Researcher: What surface does this 83-residue minibinder cover on its target, a GRF-type domain-containing protein from Solanum?

The target sequence is MRSINLTNLCIEEDDYTTKKKVYCNHGLVVRLKTSWTSNNPGKRYWSCPYYGGPRSCNFWCWKDKENIDPRSKFVIPKLIQKLGELENIVESSQTSALHLNWLRLLKKLTSWEISNKMMIV

The starting binder is MRKRRREIRETKEDIKEVEEFIKELEERYKEIKKKKRRAKKRGNKEEEEELEEAAEHVRRIIRILRILKRLLTISFIILFLLR

Predicted complex (target, then binder):
Amino acid sequence: MRSINLTNLCIEEDDYTTKKKVYCNHGLVVRLKTSWTSNNPGKRYWSCPYYGGPRSCNFWCWKDKENIDPRSKFVIPKLIQKLGELENIVESSQTSALHLNWLRLLKKLTSWEISNKMMIV
Amino acid sequence: MRKRRREIRETKEDIKEVEEFIKELEERYKEIKKKKRRAKKRGNKEEEEELEEAAEHVRRIIRILRILKRLLTISFIILFLLR
Repeated sequence: MRSINLTNLCIEEDDYTTKKKVYCNHGLVVRLKTSWTSNNPGKRYWSCPYYGGPRSCNFWCWKDKENIDPRSKFVIPKLIQKLGELENIVESSQTSALHLNWLRLLKKLTSWEISNKMMIV
Repeated sequence: MRKRRREIRETKEDIKEVEEFIKELEERYKEIKKKKRRAKKRGNKEEEEELEEAAEHVRRIIRILRILKRLLTISFIILFLLR
């Protein structure tokens, strides 16, 4: 069952607080990612590109250090779960054209939000 | 048709709840920015920076919720078409 990839959602170029590239312990440039775990929804972090695998250097660093408010911790995971349930309903209905269009629309909306942030100076 | 009407209604309710939450956060953002301006006038740089970080956090949450609301709205339309 395919899920929306939210790892890159809401990533901003925060040049005022992160003016240098971030490197993991391998020396690889790492990009900013967004956590969607129930304890840290919407928190941004850097991690080794191989994190969780055998080649991982286990580098992990939170960019956002503030505690997430209780209501956001409750609401955001529920919305993500609801979107996953709706995706399953669309896929199981055997309306492949609508499912493919739904996935394409979600990708476009996600990409538009990222590009619009990057284009704003 | 059987479960679809319930899921359509629940999705519409979820969208409304997200809209209400966004409105609450927008008010909190305004309050934080107002407090930041007061801290700037007092010359308290540490308080000003803390309030700016808090405002940026709230702004990110609002943007996340707006994106999720758009996704729910698309899903509502698709469920309506499948009913």

Modeller: Its two helices cover a largely hydrophobic helical face, including target Leu79, Leu83 and Leu86, and neighbouring loops rich in acidic residues. All structures and binding changes here are computed predictions, not measurements. Each variant is compared with the parent sequence, the best design so far.

Researcher: How does E17D+A54Y+L72E+L82H alter the interaction?

Modeller: It is predicted to diminish, so the parent stays. Binder Leu72 originally rests on target Leu83, and binder Leu82 on a patch around Val90. The variant cannot be placed reliably, but polar side chains plausibly suit these hydrophobic sites poorly.

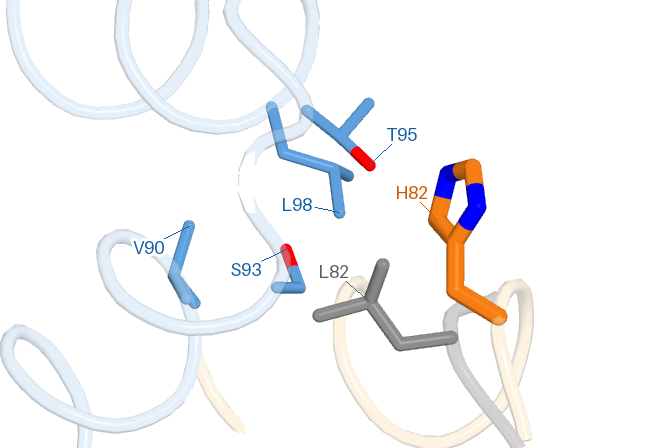
L82H beside target Val90, Ser93, Thr95 and Leu98, with the old side chain gray, the new one orange and target residues blue. Each close-up shows one of several predicted models, with close polar atoms joined by dashes; only those that persist from model to model count as bonds in the text.

Researcher: Is L71R+S75M enhancing, neutral or detrimental for affinity?

Modeller: Enhancing, by prediction, and it becomes the parent. Binder Arg71 keeps target Leu83 and trades Leu106 and Leu109 for Ile4. Binder Met75 loses serine's hydrogen bond to target Trp102 but lies against Glu87 as well as Leu86. Either longer side chain may fit better.

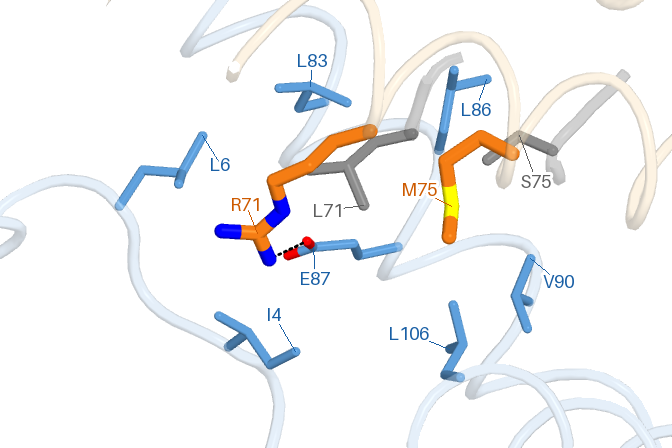
L71R+S75M near target Ile4, Leu83, Leu86 and Glu87.

Researcher: Could A54M+I78L boost binding?

Modeller: No, predicted binding stays about level, and the parent is kept. Binder Ala54 only grazes target Glu66, and methionine finds no stable partner. Leucine at binder position 78 meets target Val90 and Trp102, just as isoleucine does.

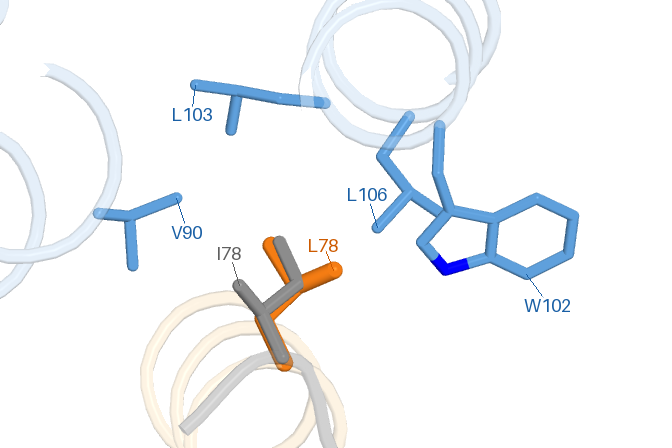
I78L near target Val90 and Trp102.

Researcher: How would H57Y+R60M fare against the parent?

Modeller: Worse, in the prediction, so it is dropped. Binder His57 leans on target Ile68, while binder Arg60 pairs with Asp64 and hydrogen-bonds to the Gly42 backbone. The variant has no dependable placement. Methionine cannot make arginine's polar bonds, a possible cause, though the tyrosine may contribute.

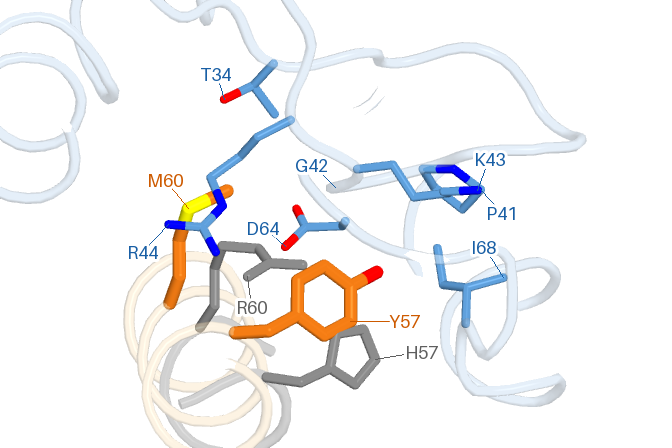
H57Y+R60M near target Gly42, Arg44, Asp64 and Ile68.

Researcher: Does E24R+R71L sacrifice binding strength?

Modeller: Yes, predicted strength falls, and the parent stands. Binder Glu24 forms a salt bridge with the target's Arg71, and the substitution puts like charges together instead. Returning the binder's own position 71 to leucine also loses target Ile4. Either could hurt.

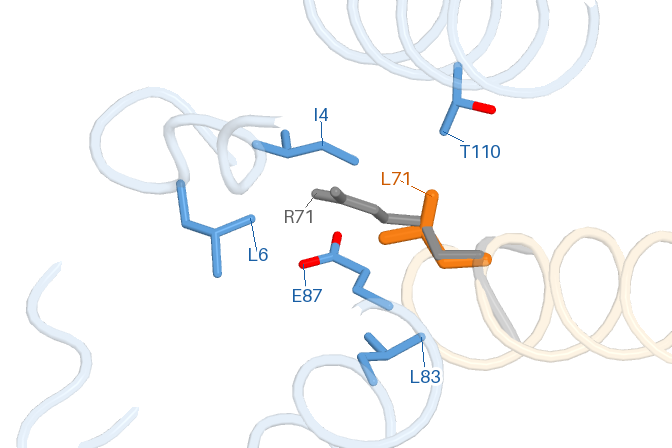
R71L near target Ile4, Leu83 and Glu87.

Researcher: What does F21H do to the interaction?

Modeller: It enhances the modelled interaction and is carried forward. Binder Phe21 lies against target Arg71, Ser72 and Val75. Histidine keeps the Arg71 contact and hydrogen-bonds to Ser72's side chain and backbone, suggesting that this partly polar site prefers a ring with hydrogen-bonding nitrogens.

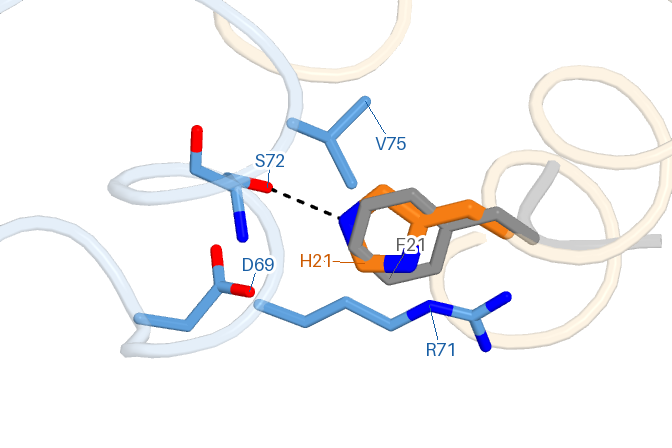
F21H near target Asp69, Arg71, Ser72 and Val75.

Researcher: How would you classify H21E+R71Y?

Modeller: Detrimental to predicted affinity, so neither substitution stays. Binder Glu21 keeps the bonds to target Ser72 and gains a salt bridge with target Arg71, but sits near negative Asp69. Binder Tyr71 retains target Ile4 and Leu83 and adds a hydrogen bond to Glu87. Repulsion may outweigh the gains, but the contacts give no clear answer.

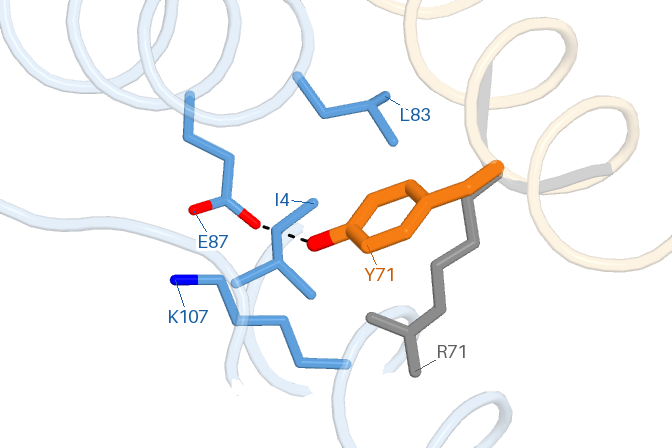
R71Y near target Ile4, Leu83 and Glu87, with the old binder overlaid on the new pose.

Researcher: Could R63S+I64E strengthen binding?

Modeller: No, predicted binding drops sharply, and the parent remains. Binder Arg63 forms salt bridges with target Glu13 and Asp14, and binder Ile64 sits against Trp36. The variant's placement is uncertain, but removing a positive charge near acids and putting a carboxylate on a hydrophobic contact could both be costly.

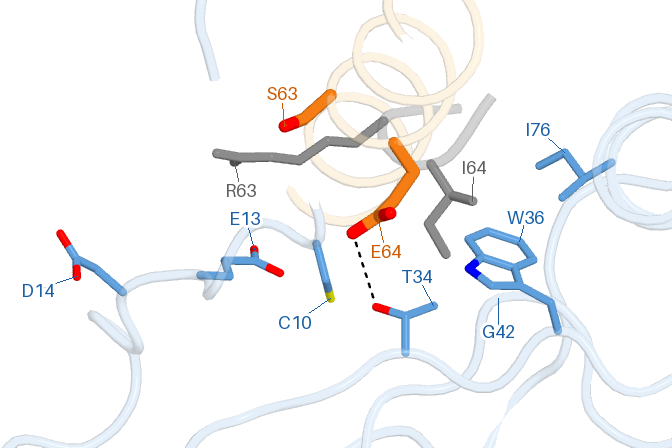
R63S+I64E near target Glu13, Asp14 and Trp36.

Researcher: Were the binder to carry L25N+L72I, how would it compare?

Modeller: About on par in the prediction, so it is not adopted. Binder Leu25 brushes target Asp69 and Ser72, and asparagine holds neither. Binder Ile72 keeps leucine's contacts with target Leu79 and Leu83, so either hydrophobic shape seems acceptable.

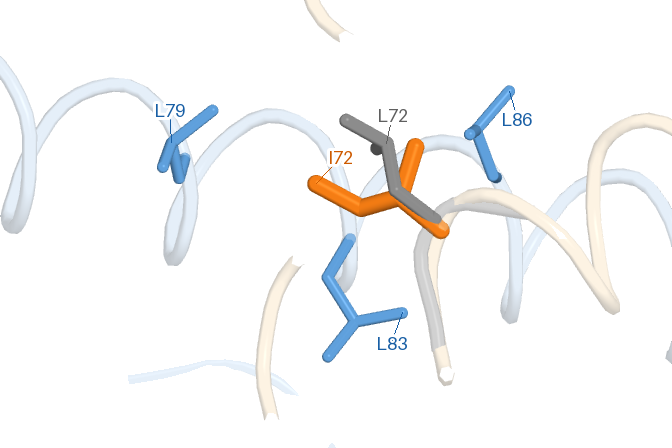
L72I near target Leu79, Leu83 and Leu86, with the old binder overlaid on the new pose.

Researcher: Does E7Q cost binding strength?

Modeller: No, computed strength is roughly preserved, and the parent stays. Like glutamate, binder Gln7 lies on target Leu86 and Ile89. It adds a hydrogen bond to Lys82, without evident benefit.

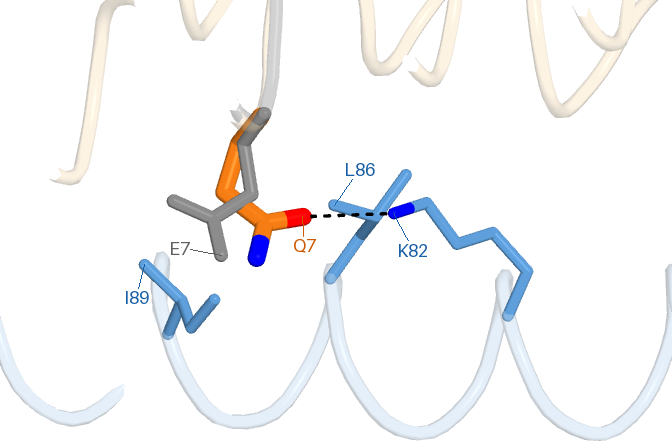
E7Q near target Lys82, Leu86 and Ile89, with the old binder overlaid on the new pose.

Researcher: How does E53R+A54K+I67N+I78T change the interaction?

Modeller: The predicted interaction is enhanced, making this the parent. Binder Asn67 keeps isoleucine's contact with target Leu9 and adds hydrogen bonds to the backbone of Asn8 and Leu9. Binder Thr78 still meets target Val90. Binder Arg53, where glutamate had no steady partner, and Lys54 only skim target Glu66, though their charge may suit that acidic loop. The amide's bonds are a plausible explanation, but no substitution is isolated.

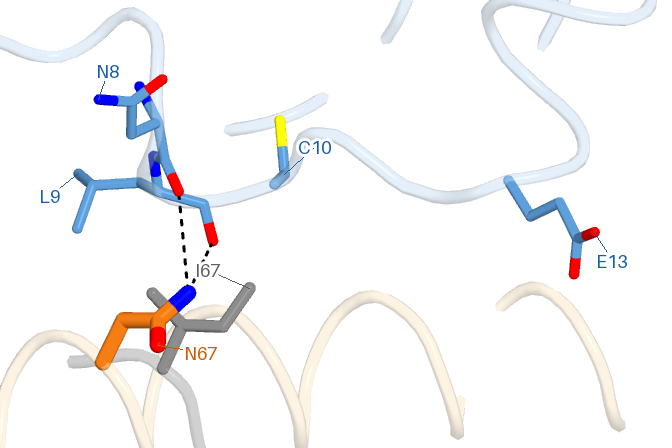
I67N near target Asn8, Leu9, Cys10 and Glu13.

Researcher: Is I74M+L81V enhancing, neutral or detrimental?

Modeller: Neutral for predicted affinity, so the parent is unchanged. Neither binder position holds a lasting target contact before or after, which probably explains the indifference.

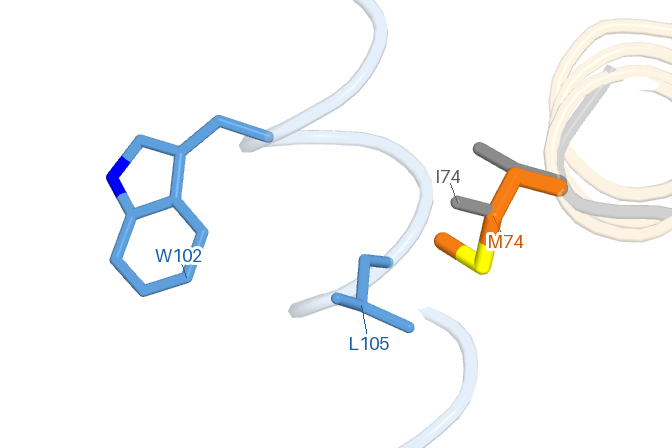
I74M with target Trp102 and Leu105.

Researcher: Could K54R+R60K improve binding?

Modeller: No, it is expected to reduce binding and is set aside. Binder position 54 still just grazes target Glu66. Binder Lys60 keeps the bonds to target Asp64 and Gly42, but loses arginine's Glu12 salt bridge and Cys10 contact. Arginine's broader charged group may span partners that lysine cannot, although position 54 changes too.

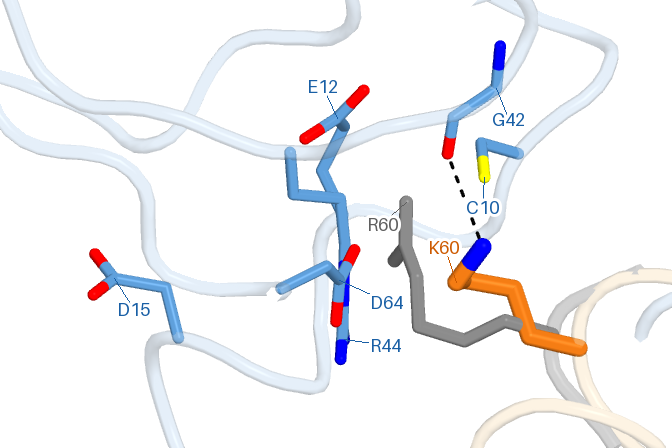
R60K near target Cys10, Glu12, Gly42, Arg44 and Asp64.

Researcher: How would a binder with E26M fare?

Modeller: It is predicted to roughly match the parent, which stays. Neither glutamate nor methionine at binder position 26 engages the target steadily.

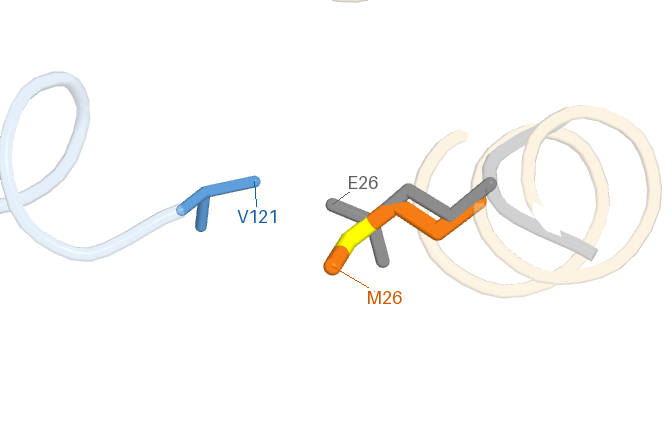
E26M with target Val121.

Researcher: Does E13R give up any strength?

Modeller: No, modelled strength holds about steady, and the parent is retained. Binder position 13 has no stable target partner with either charge, so the reversal probably goes unfelt.

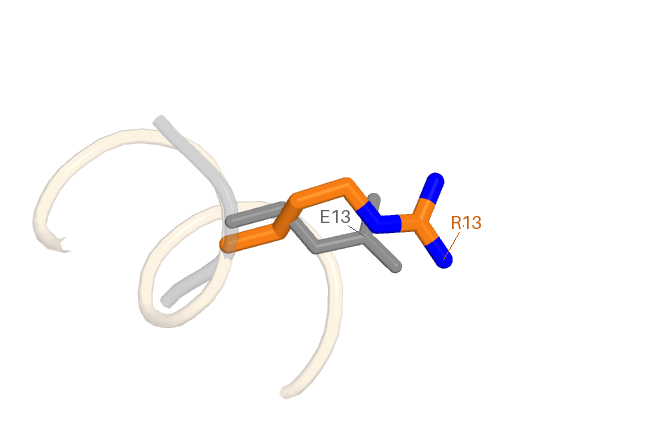
E13R, with no target residue close enough to be drawn.

Researcher: How does E7V+T11K affect the interaction?

Modeller: It leaves the predicted interaction much the same and is not kept. Binder Val7 largely withdraws from target Leu86 and Ile89, while binder Lys11 keeps threonine's Leu86 contact and reaches Lys82. That target lysine switches its salt bridge from binder Glu10 to Asp14. Gains and losses may cancel.

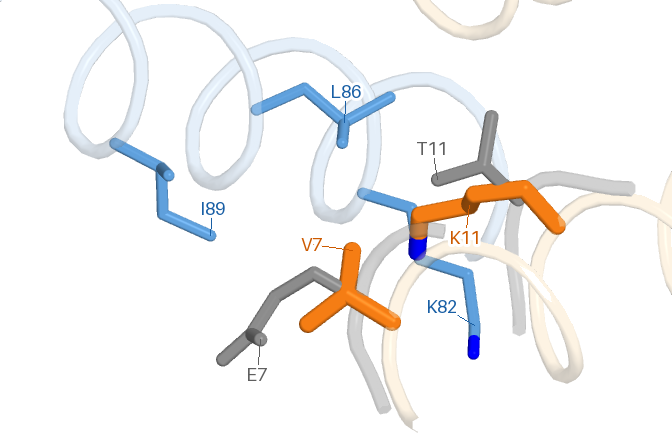
E7V+T11K near target Lys82, Leu86 and Ile89.

Researcher: How would you class the effect of L25K+H57A?

Modeller: Enhancing for predicted affinity, so both substitutions join the parent. Binder Lys25 turns leucine's glancing contact with target Asp69 into a salt bridge. Binder Ala57 keeps target Glu66 but gives up histidine's Ile68 contact and its hydrogen bond to the target's Asn67 backbone. The charge pair may drive the gain, though the smaller side chain could also help.

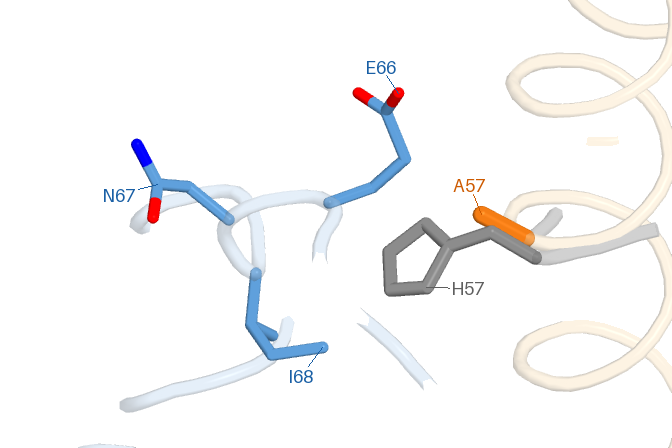
H57A near target Glu66, Asn67 and Ile68.

Researcher: Could D14N+E20L+R53A+R60I boost binding?

Modeller: No, predicted binding is far weaker, and the parent stands. Binder Ile60 still touches target Asp64 but loses the salt bridge, along with contacts to Glu12 and Arg44. Binder position 14 loses target Leu79, while positions 20 and 53 have little contact to lose. Arg60 is the likeliest cause, since every variant replacing it fares worse, but it is never changed alone.

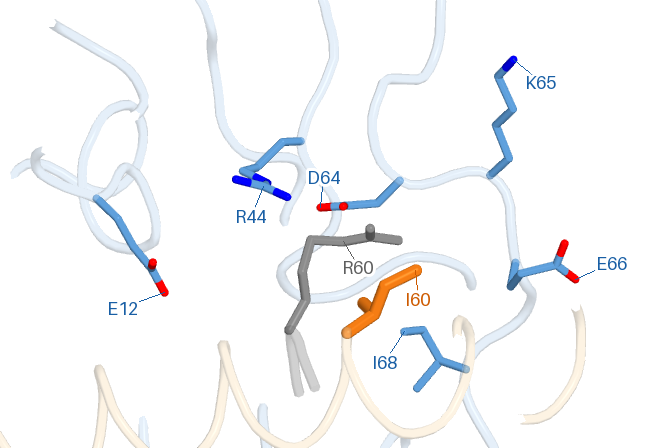
R60I near target Glu12, Arg44, Asp64 and Glu66.

Researcher: Which design is best overall?

Modeller: The one carrying F21H+L25K+E53R+A54K+H57A+I67N+L71R+S75M+I78T. It is predicted to bind far better than the start, with a confidently modelled interface.

Its sequence is MRKRRREIRETKEDIKEVEEHIKEKEERYKEIKKKKRRAKKRGNKEEEEELERKAEAVRRIIRILRNLKRRLTIMFITLFLLR

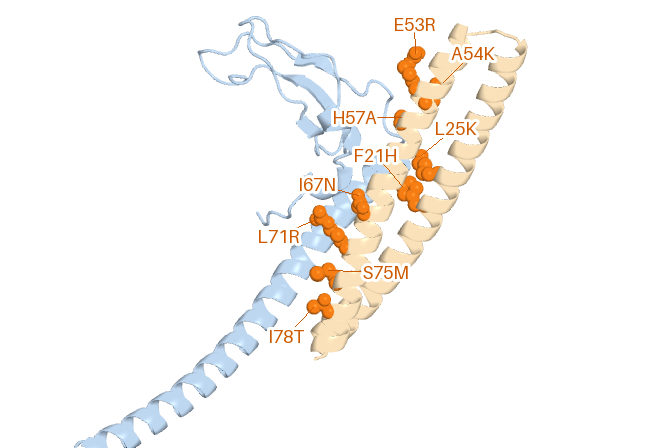
The whole final complex, with the target pale blue, the binder pale orange and side chains that differ from the start as orange spheres.

Researcher: What does this target want from a binder?

Modeller: The predictions favor a hydrophobic strip along the binder's second helix: Ile64 on target Trp36, Leu68 and Leu72 around target Leu79, Met75 on Leu86, and Leu82 on Val90. Beside it, they favor side chains that both pack and hydrogen-bond: binder His21 at target Ser72, and binder Asn67 and Arg71 at the backbone of target Leu9 and Asn5. Only His21 shows its benefit in isolation.

They also favor complementary charges. Binder Lys25 pairs with target Asp69, Arg60 with target Asp64, and Arg59 and Arg63 with target Glu12. Binder Glu10, Glu17 and Glu24 meet target Lys82, Lys78 and Arg71, respectively.

Judging from combined substitutions, they disfavor acids at binder positions 64 and 72, a positive charge at 24, and replacing Arg60, even with lysine. Changes at binder positions 13, 26, 74 and 81, which lack steady target contacts, make little predicted difference.